Mutating an antibody Fv against a putative bacterial peroxiredoxin

Target sequence: MAKFLFVLSRGLEDPTRATRCMQLAHIARQEGHEVSIFLVDDGVVFAKKGMAENVVAPTGDEMNTYMDFLVQGKVPFYV

Starting heavy (HC) and light (LC) chains, each numbered sequentially: VH: EVQLVQSGAEVKKPGESLKISCKGSGYTFTKSNIHWVRQAPGQRLEWMGSINAGNGKPAYNQKFKDRFVFSLDTSVSTAYLQISSLKAEDTAVYYCARLGSSRRHYWGQGTTVTVSS VL: DIQMTQSPSSVSASVGDRVTITCSASQGIHGLLNWYQQKPGKAPKLLIYHVNYLKSGVPSRFSGSGSGTDFTLTISSLQPEDFATYYCQYDYAGTKTFGGGTKLEIK

The predicted pose of the binder on its target:
């Protein structure tokens, strides 16, 4: 078991990075690691309720797929 | 209440084209992907792809990159699936759906397409 | 691409029975595995998402488990309304992959 801190510095302007950050956090959590999320710079927008609703990567991957998983797992989000 | 309402059944001949509609209501249409799923008679569900209702950008399953086109009319909260050069093997029920977790999960009633000579 | 294989393809059971349906992935997957119920002429209905989370309104007799490549759906005490076809579905980077289905029939 390792401890990971995932830092997201991009907001609504960069749906790919926002989605990938949450995807990697999800994978690390599922592999049994301790996971925390740190929202900085433009990424702090995601601390607001509902801000991830429109975040879709160009490939069609939805940020909420991973966010819902992380929130259900009570993964801590820091601002 | 969230609803996805699809256009009615279609009977077509090989070589023709068709366009299925999927009208969303009860939520902000532009805040989600609309997914298309096919089910041939007696067969499994098969994901065809999705379209981002916010920017109109589609993502296709590679199997469905030819002859299948997703589009939108956001002014009437409607997604479309267009199939060209129809083949007998296109006979199926076509569903539109939001495929999120729990509260973001909804299916249309399906559109039955029959392609026969 | 990841393929999902369901077994059995069909099962006959009686009201009150415990039924287990399995779904195997061609390679390890990371917990984005869902279960659907489909009745003839109807759209699929989500039962379970993220391996073991019950969708709101789904009876507690349904449960899911598994990890890695192998996942199960269990119905603890079969009811008349549970006779249907069941599908697993994996979500990978926005791509959805369905299993072949398991038809649950009344004995």
């Amino acid at each position: 078991m390792a401890k990971f801190l995932f830092v997201l510095s991009r907001g609504l302007e960069d749906p790919t990075r926002a989605t990938r950050c949450m995807q990697l956090a999800h994978i690390a959590r599922q592999e049994g690691h301790e996971v925390s999320i740190f929202l900085v710079d433009d990424g702090v927008v995601f601390a607001k309720k509902g801000m991830a609703e429109n975040v879709v990567a160009p490939t069609g991957d939805e940020m909420n797929t991973y966010m819902d998983f992380l929130v259900q797992g009570k993964v801590p989000f820091y601002v | 209440e969230v609803q996805l309402v699809q256009s009615g059944a279609e009977v077509k001949k090989p070589g023709e084209s068709l366009k299925i509609s999927c009208k969303g209501s009860g939520y902000t249409f532009t805040k989600s992907n609309i997914h298309w799923v096919r089910q041939a008679p007696g067969q499994r569900l098969e994901w065809m792809g999705s379209i981002n209702a916010g920017n109109g950008k589609p993502a296709y399953n590679q199997k469905f990159k030819d002859r299948f086109v997703f589009s939108l009319d956001t002014s009437v909260s409607t997604a479309y699936l267009q199939i060209s050069s129809l083949k007998a093997e296109d006979t199926a029920v076509y569903y539109c759906a939001r495929l999120g977790s729990s509260r973001r999960h909804y299916w249309g009633q399906g559109t039955t397409v029959t392609v026969s000579s | 691409d990841i393929q999902m294989t369901q077994s059995p393809s069909s099962v006959s059971a009686s009201v009150g029975d415990r039924v287990t349906i399995t779904c195997s992935a061609s390679q390890g997957i990371h917990g984005l595995l869902n279960w659907y119920q489909q009745k003839p002429g109807k759209a699929p209905k989500l039962l379970i998402y993220h391996v073991n989370y019950l969708k709101s309104g789904v009876p507690s007799r349904f449960s899911g488990s598994g990890s890695g490549t192998d996942f199960t759906l269990t119905i603890s005490s079969l009811q008349p309304e549970d006779f249907a076809t069941y599908y697993c579905q994996y979500d990978y980077a926005g791509t959805k992959t369905f299993g072949g289905g398991t038809k649950l029939e009344i004995k």

All structures and outcomes here come from predictions of the interface, and none has been tested experimentally.

The first variant, HC Ala59→Tyr/LC His30→Tyr, ranks better than the starting design. In CDR-H2, the alanine only grazes the target, whereas tyrosine lies against the target's Pro58, Thr59 and Gly60 and hydrogen-bonds to its Ala57 backbone. In CDR-L1, the other tyrosine keeps histidine's backbone bond to target His26 and adds bonds to target Gln30 and Glu31. Either ring could be responsible. Both are carried into the parent sequence, meaning the best design so far.

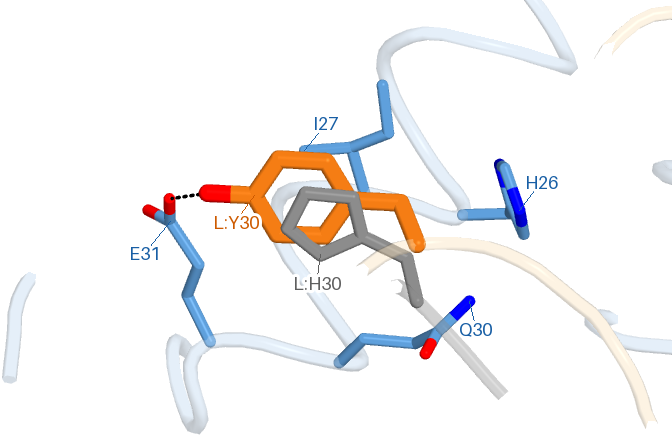
LC His30→Tyr beside target His26, Ile27, Gln30 and Glu31, with the old side chain gray, the new one orange and the target blue. In every panel, a dashed line is a polar contact in that particular model; the text counts only contacts that most of the models share.

With HC Asn33→His/LC Tyr49→Ser, the design ranks far worse. Histidine in CDR-H1 still touches target Glu62 but loses asparagine's hydrogen bond to it. The short serine, a framework position, gives up tyrosine's bond to target Gln72. Both losses plausibly matter.

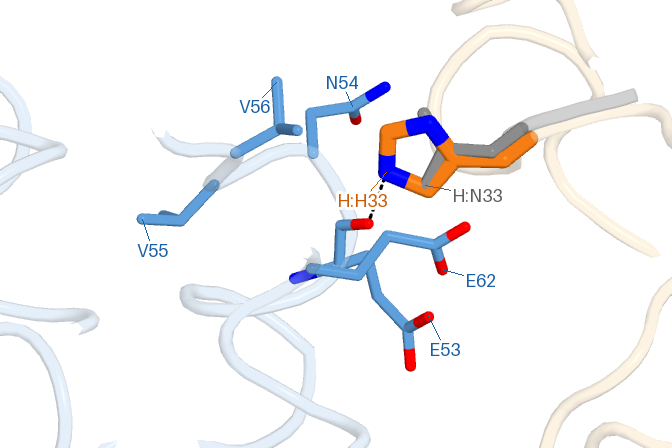
HC Asn33→His with target Glu53, Asn54, Val56 and Glu62.

HC Arg104→Thr/LC Ala93→Trp gives a far poorer predicted binder, with no reliable binding pose. In the parent sequence, this CDR-H3 arginine forms salt bridges with target Glu53 and Asp68, which threonine cannot do. The CDR-L3 alanine sits near target Thr59, Asp61 and Tyr66, where tryptophan may not fit.

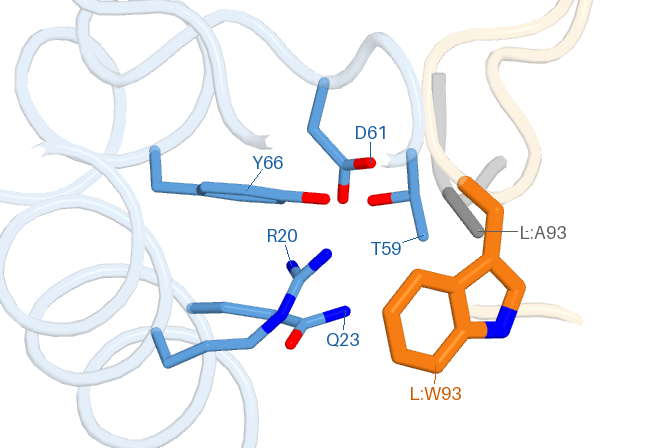
LC Ala93→Trp overlaid on the parent's pose, near target Thr59, Asp61 and Tyr66.

Next is HC Asn33→Thr/LC Leu32→Met, which ranks far worse and cannot be placed confidently on the target. Threonine may be too short to reproduce asparagine's bond to target Glu62, while flexible methionine replaces a CDR-L1 leucine resting on target His26 and Phe69. Both replacements of HC Asn33 fare badly, although neither comes alone.

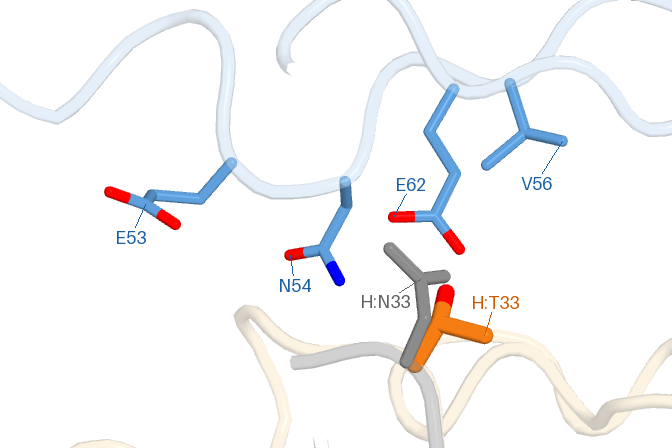
HC Asn33→Thr overlaid on the parent's pose, near target Asn54, Val56 and Glu62.

LC Gly31→Asp/LC Leu32→Phe ranks about level with the parent sequence and is not kept. Aspartate adds hydrogen bonds to target His26 and Gln30, and phenylalanine trades leucine's contact with target Phe69 for Ile27, Thr65 and Tyr66. Meanwhile, HC Arg104 loses its bridge to target Asp68 and LC Tyr30 its bond to target His26, so gains and losses may cancel.

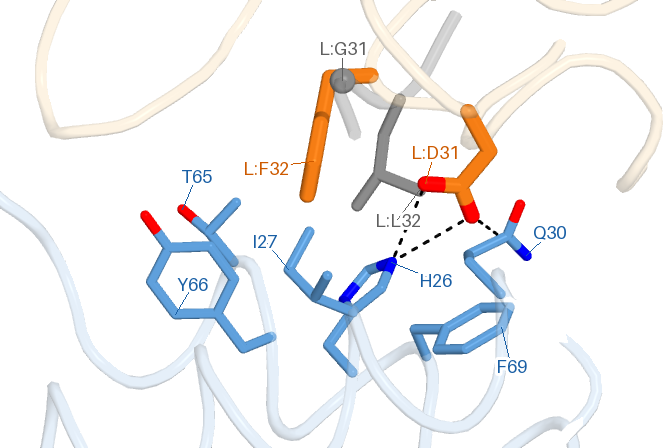
LC Gly31→Asp/LC Leu32→Phe among target His26, Ile27, Gln30, Thr65, Tyr66 and Phe69.

For HC Ser32→Asp/LC Leu32→Lys, the ranking is far worse and the pose uncertain. The serine only brushes target Asn54, and aspartate brings negative charge toward an acidic loop. Lysine puts a charge where leucine meets the target's His26 and Phe69 rings, which could be costly to bury.

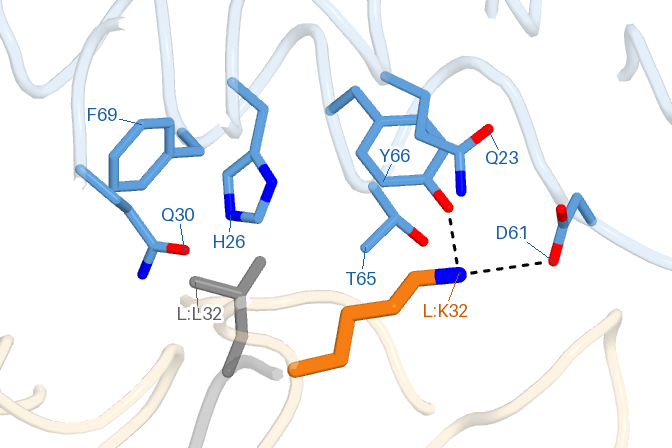
LC Leu32→Lys near target His26, Thr65, Tyr66 and Phe69.

The variant HC Asn52→Ala/LC Tyr30→Arg is a poorer predicted binder. Alanine in CDR-H2 removes asparagine's hydrogen bonds to the side chain and backbone of target Asn54. Arginine might seem a natural partner for target Glu31, but it forms no salt bridge and keeps only tyrosine's packing against target Ile27.

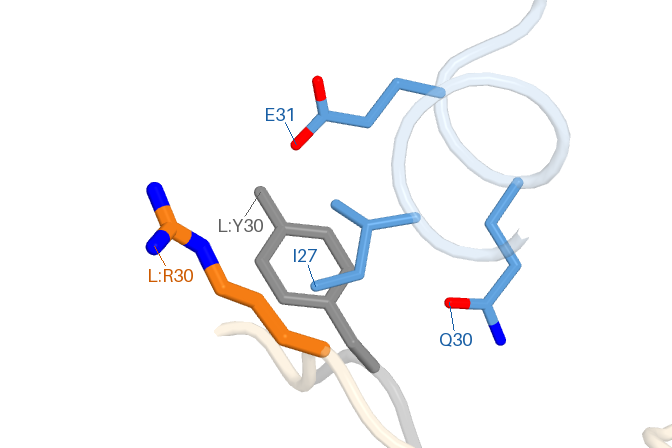
LC Tyr30→Arg beside target Ile27, Gln30 and Glu31.

HC Gly54→Ala/LC Tyr53→Phe ranks worse. Alanine makes fuller contact with target Asn54 than glycine does, and the CDR-L2 phenylalanine leans on target Gln72 just as tyrosine does. The contacts do not explain this result.

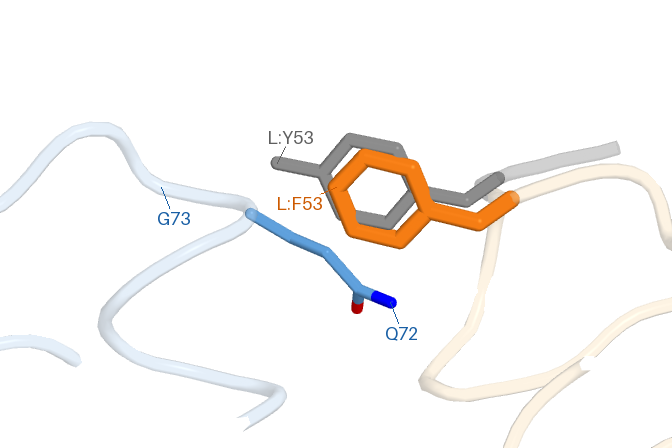
LC Tyr53→Phe next to target Gln72 and Gly73.

Removing hydroxyls through LC Tyr30→Phe/LC Tyr49→Phe makes a poorer predicted binder. LC Phe30 still covers target Ile27 and Glu31 but loses tyrosine's hydrogen bonds, and LC Phe49 scarcely reaches target Gln72. This suggests that at least one site needs a polar tip on its ring.

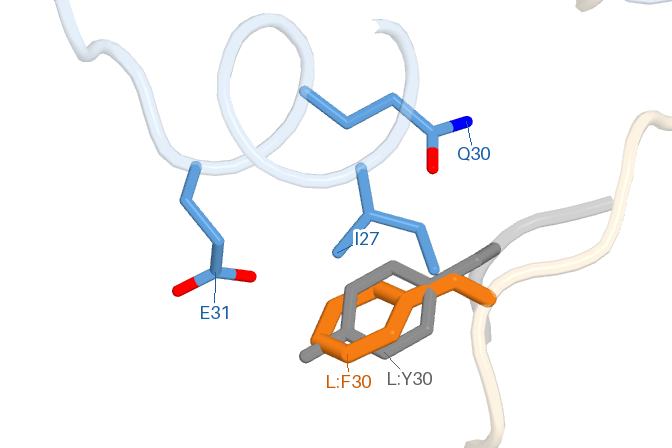
LC Tyr30→Phe against target Ile27, Gln30 and Glu31.

LC His50→Tyr/LC Val51→Ala ranks better and becomes the parent sequence. In CDR-L2, tyrosine retains histidine's packing against target Asp68 and Phe69 and adds hydrogen bonds to the target backbone at Thr65 and Phe69. Neither residue at LC position 51 makes lasting contact, so tyrosine is the likelier contributor, though alanine could affect the loop's shape.

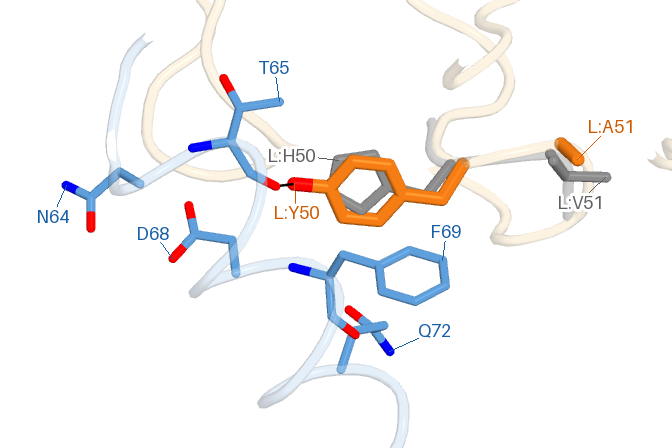
LC His50→Tyr/LC Val51→Ala with target Thr65, Asp68, Phe69 and Gln72.

A poorer predicted binder results from LC Tyr49→Asp/LC Tyr53→Trp. Tryptophan extends the packing from target Gln72 to Phe69, but aspartate loses tyrosine's bond and packing with that glutamine. As with serine and phenylalanine at LC position 49, the lost bond is a plausible cause.

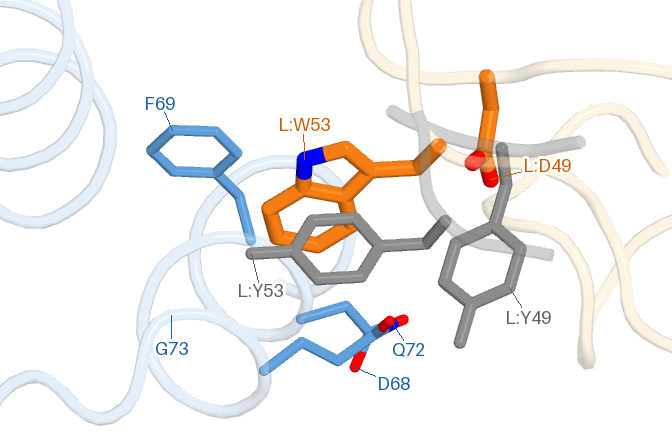
LC Tyr49→Asp/LC Tyr53→Trp near target Asp68, Phe69 and Gln72.

Combining HC Tyr59→Ala/LC Asp91→Asn/LC Ala93→Asp ranks worse. Going back to alanine sacrifices the ring's packing on target Val56, Thr59 and Gly60 and its bond to the target's Ala57 backbone. In CDR-L3, asparagine only skims target Thr65, as aspartate does. LC Asp93 gains bonds to target Gln23 and Tyr66 but sits close to target Asp61, where repulsion may offset them.

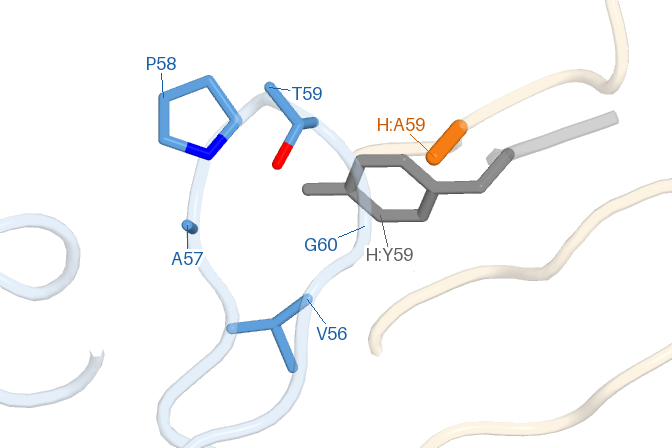
HC Tyr59→Ala along the target loop from Val56 to Gly60.

HC Lys57→Tyr/HC Gly100→Ser/HC Ser102→Ala is a poorer predicted binder. The CDR-H2 tyrosine loses lysine's faint contact with target Pro58. In CDR-H3, where neither original residue has a steady contact, serine bonds to target Glu62 and Thr65, and alanine's backbone to target Asp68. However, HC Arg104 loses its bridge to target Asp68 and LC Tyr50 its bond to target Phe69, which may outweigh these gains.

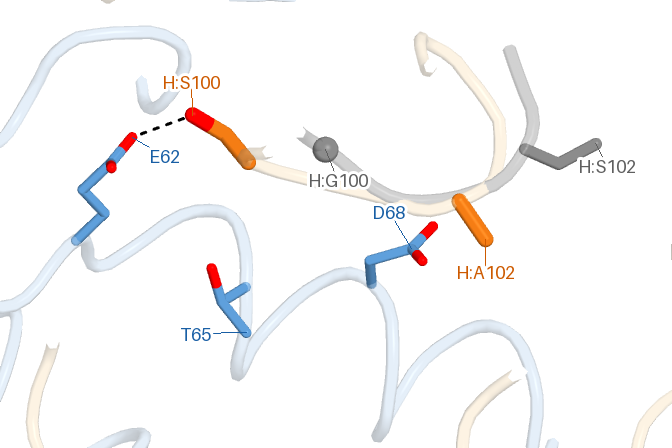
HC Gly100→Ser/HC Ser102→Ala with target Glu62, Thr65 and Asp68.

The related HC Gly100→Ser/HC Ser102→Ala/LC Asp91→Thr ranks better, and all three mutations join the parent sequence. Here serine rests against target Glu53 and makes a backbone bond to target Asn64, while alanine just brushes target Asp68. HC Arg98 gains a salt bridge to target Glu53, though HC Arg104 again loses its bridge to Asp68. Threonine remains marginal at target Thr65 but removes a negative charge facing an acidic surface. That, keeping HC Lys57, or both could explain the difference from the previous variant.

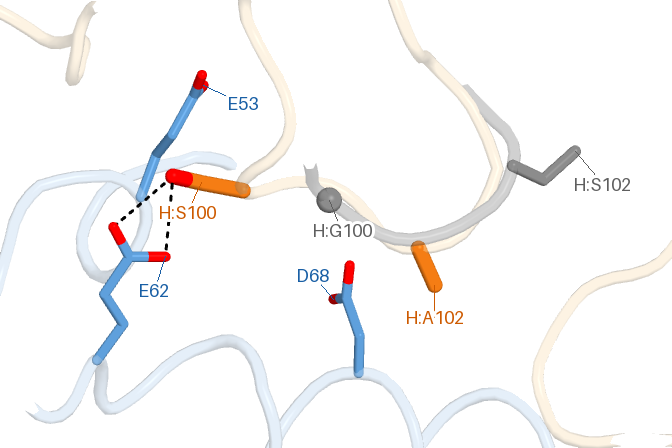
HC Gly100→Ser/HC Ser102→Ala with target Glu53, Glu62 and Asp68.

With HC Ser50→Asn/HC Ser100→Ile/LC Thr91→Ser, the design ranks worse. Isoleucine preserves serine's contacts with target Glu53 and Asn64, and the other positions stay peripheral, near target Glu62 and Thr65 respectively. A greasy side chain may suit this acidic patch poorly, but the contacts offer no clear explanation.

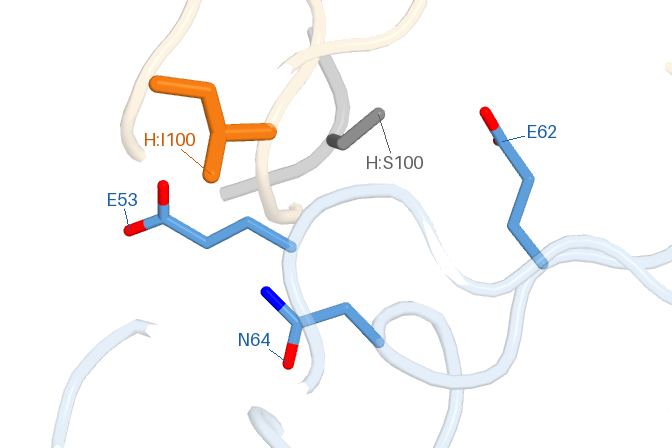
HC Ser100→Ile beside target Glu53, Glu62 and Asn64.

The best design is therefore the variant that adds HC Gly100→Ser/HC Ser102→Ala/LC Asp91→Thr to the earlier HC Ala59→Tyr/LC His30→Tyr and LC His50→Tyr/LC Val51→Ala. It ranks far better than the start and has a confidently predicted interface.

Final sequence: VH: EVQLVQSGAEVKKPGESLKISCKGSGYTFTKSNIHWVRQAPGQRLEWMGSINAGNGKPYYNQKFKDRFVFSLDTSVSTAYLQISSLKAEDTAVYYCARLSSARRHYWGQGTTVTVSS VL: DIQMTQSPSSVSASVGDRVTITCSASQGIYGLLNWYQQKPGKAPKLLIYYANYLKSGVPSRFSGSGSGTDFTLTISSLQPEDFATYYCQYTYAGTKTFGGGTKLEIK

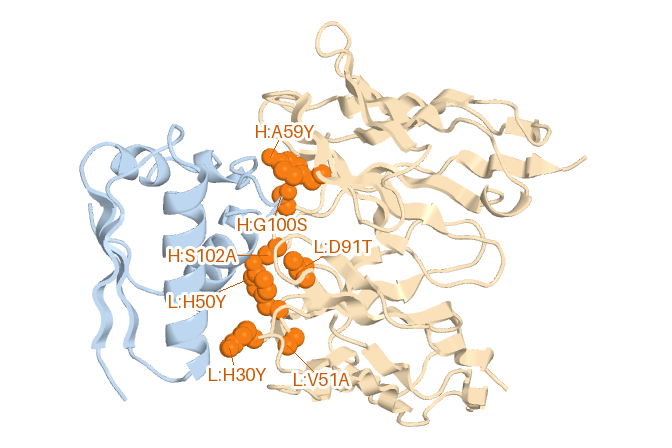
The final complex, with the target pale blue, the binder pale orange and the side chains that differ from the start as orange spheres.

Since mutations always come in groups, individual preferences remain inferences. Along the target's helices, the predictions favor tyrosines that can both pack and hydrogen-bond: LC Tyr30 at target His26, Ile27 and Gln30, LC Tyr50 at target Thr65, Asp68 and Phe69, and LC Tyr49 at target Gln72, alongside LC Tyr53. LC position 32 appears to suit leucine or phenylalanine.

Around the target's loop, they favor a ring at HC Tyr59 over target Val56 to Gly60, and polar partners: HC Asn52 for target Asn54, HC Asn33 and His35 for target Glu62, and HC Arg98 and a small HC Ser100 for target Glu53. They argue against stripping these bonding groups or tyrosine hydroxyls, putting charge at LC position 32, and placing bulk or an acid at LC position 93 near target Asp61.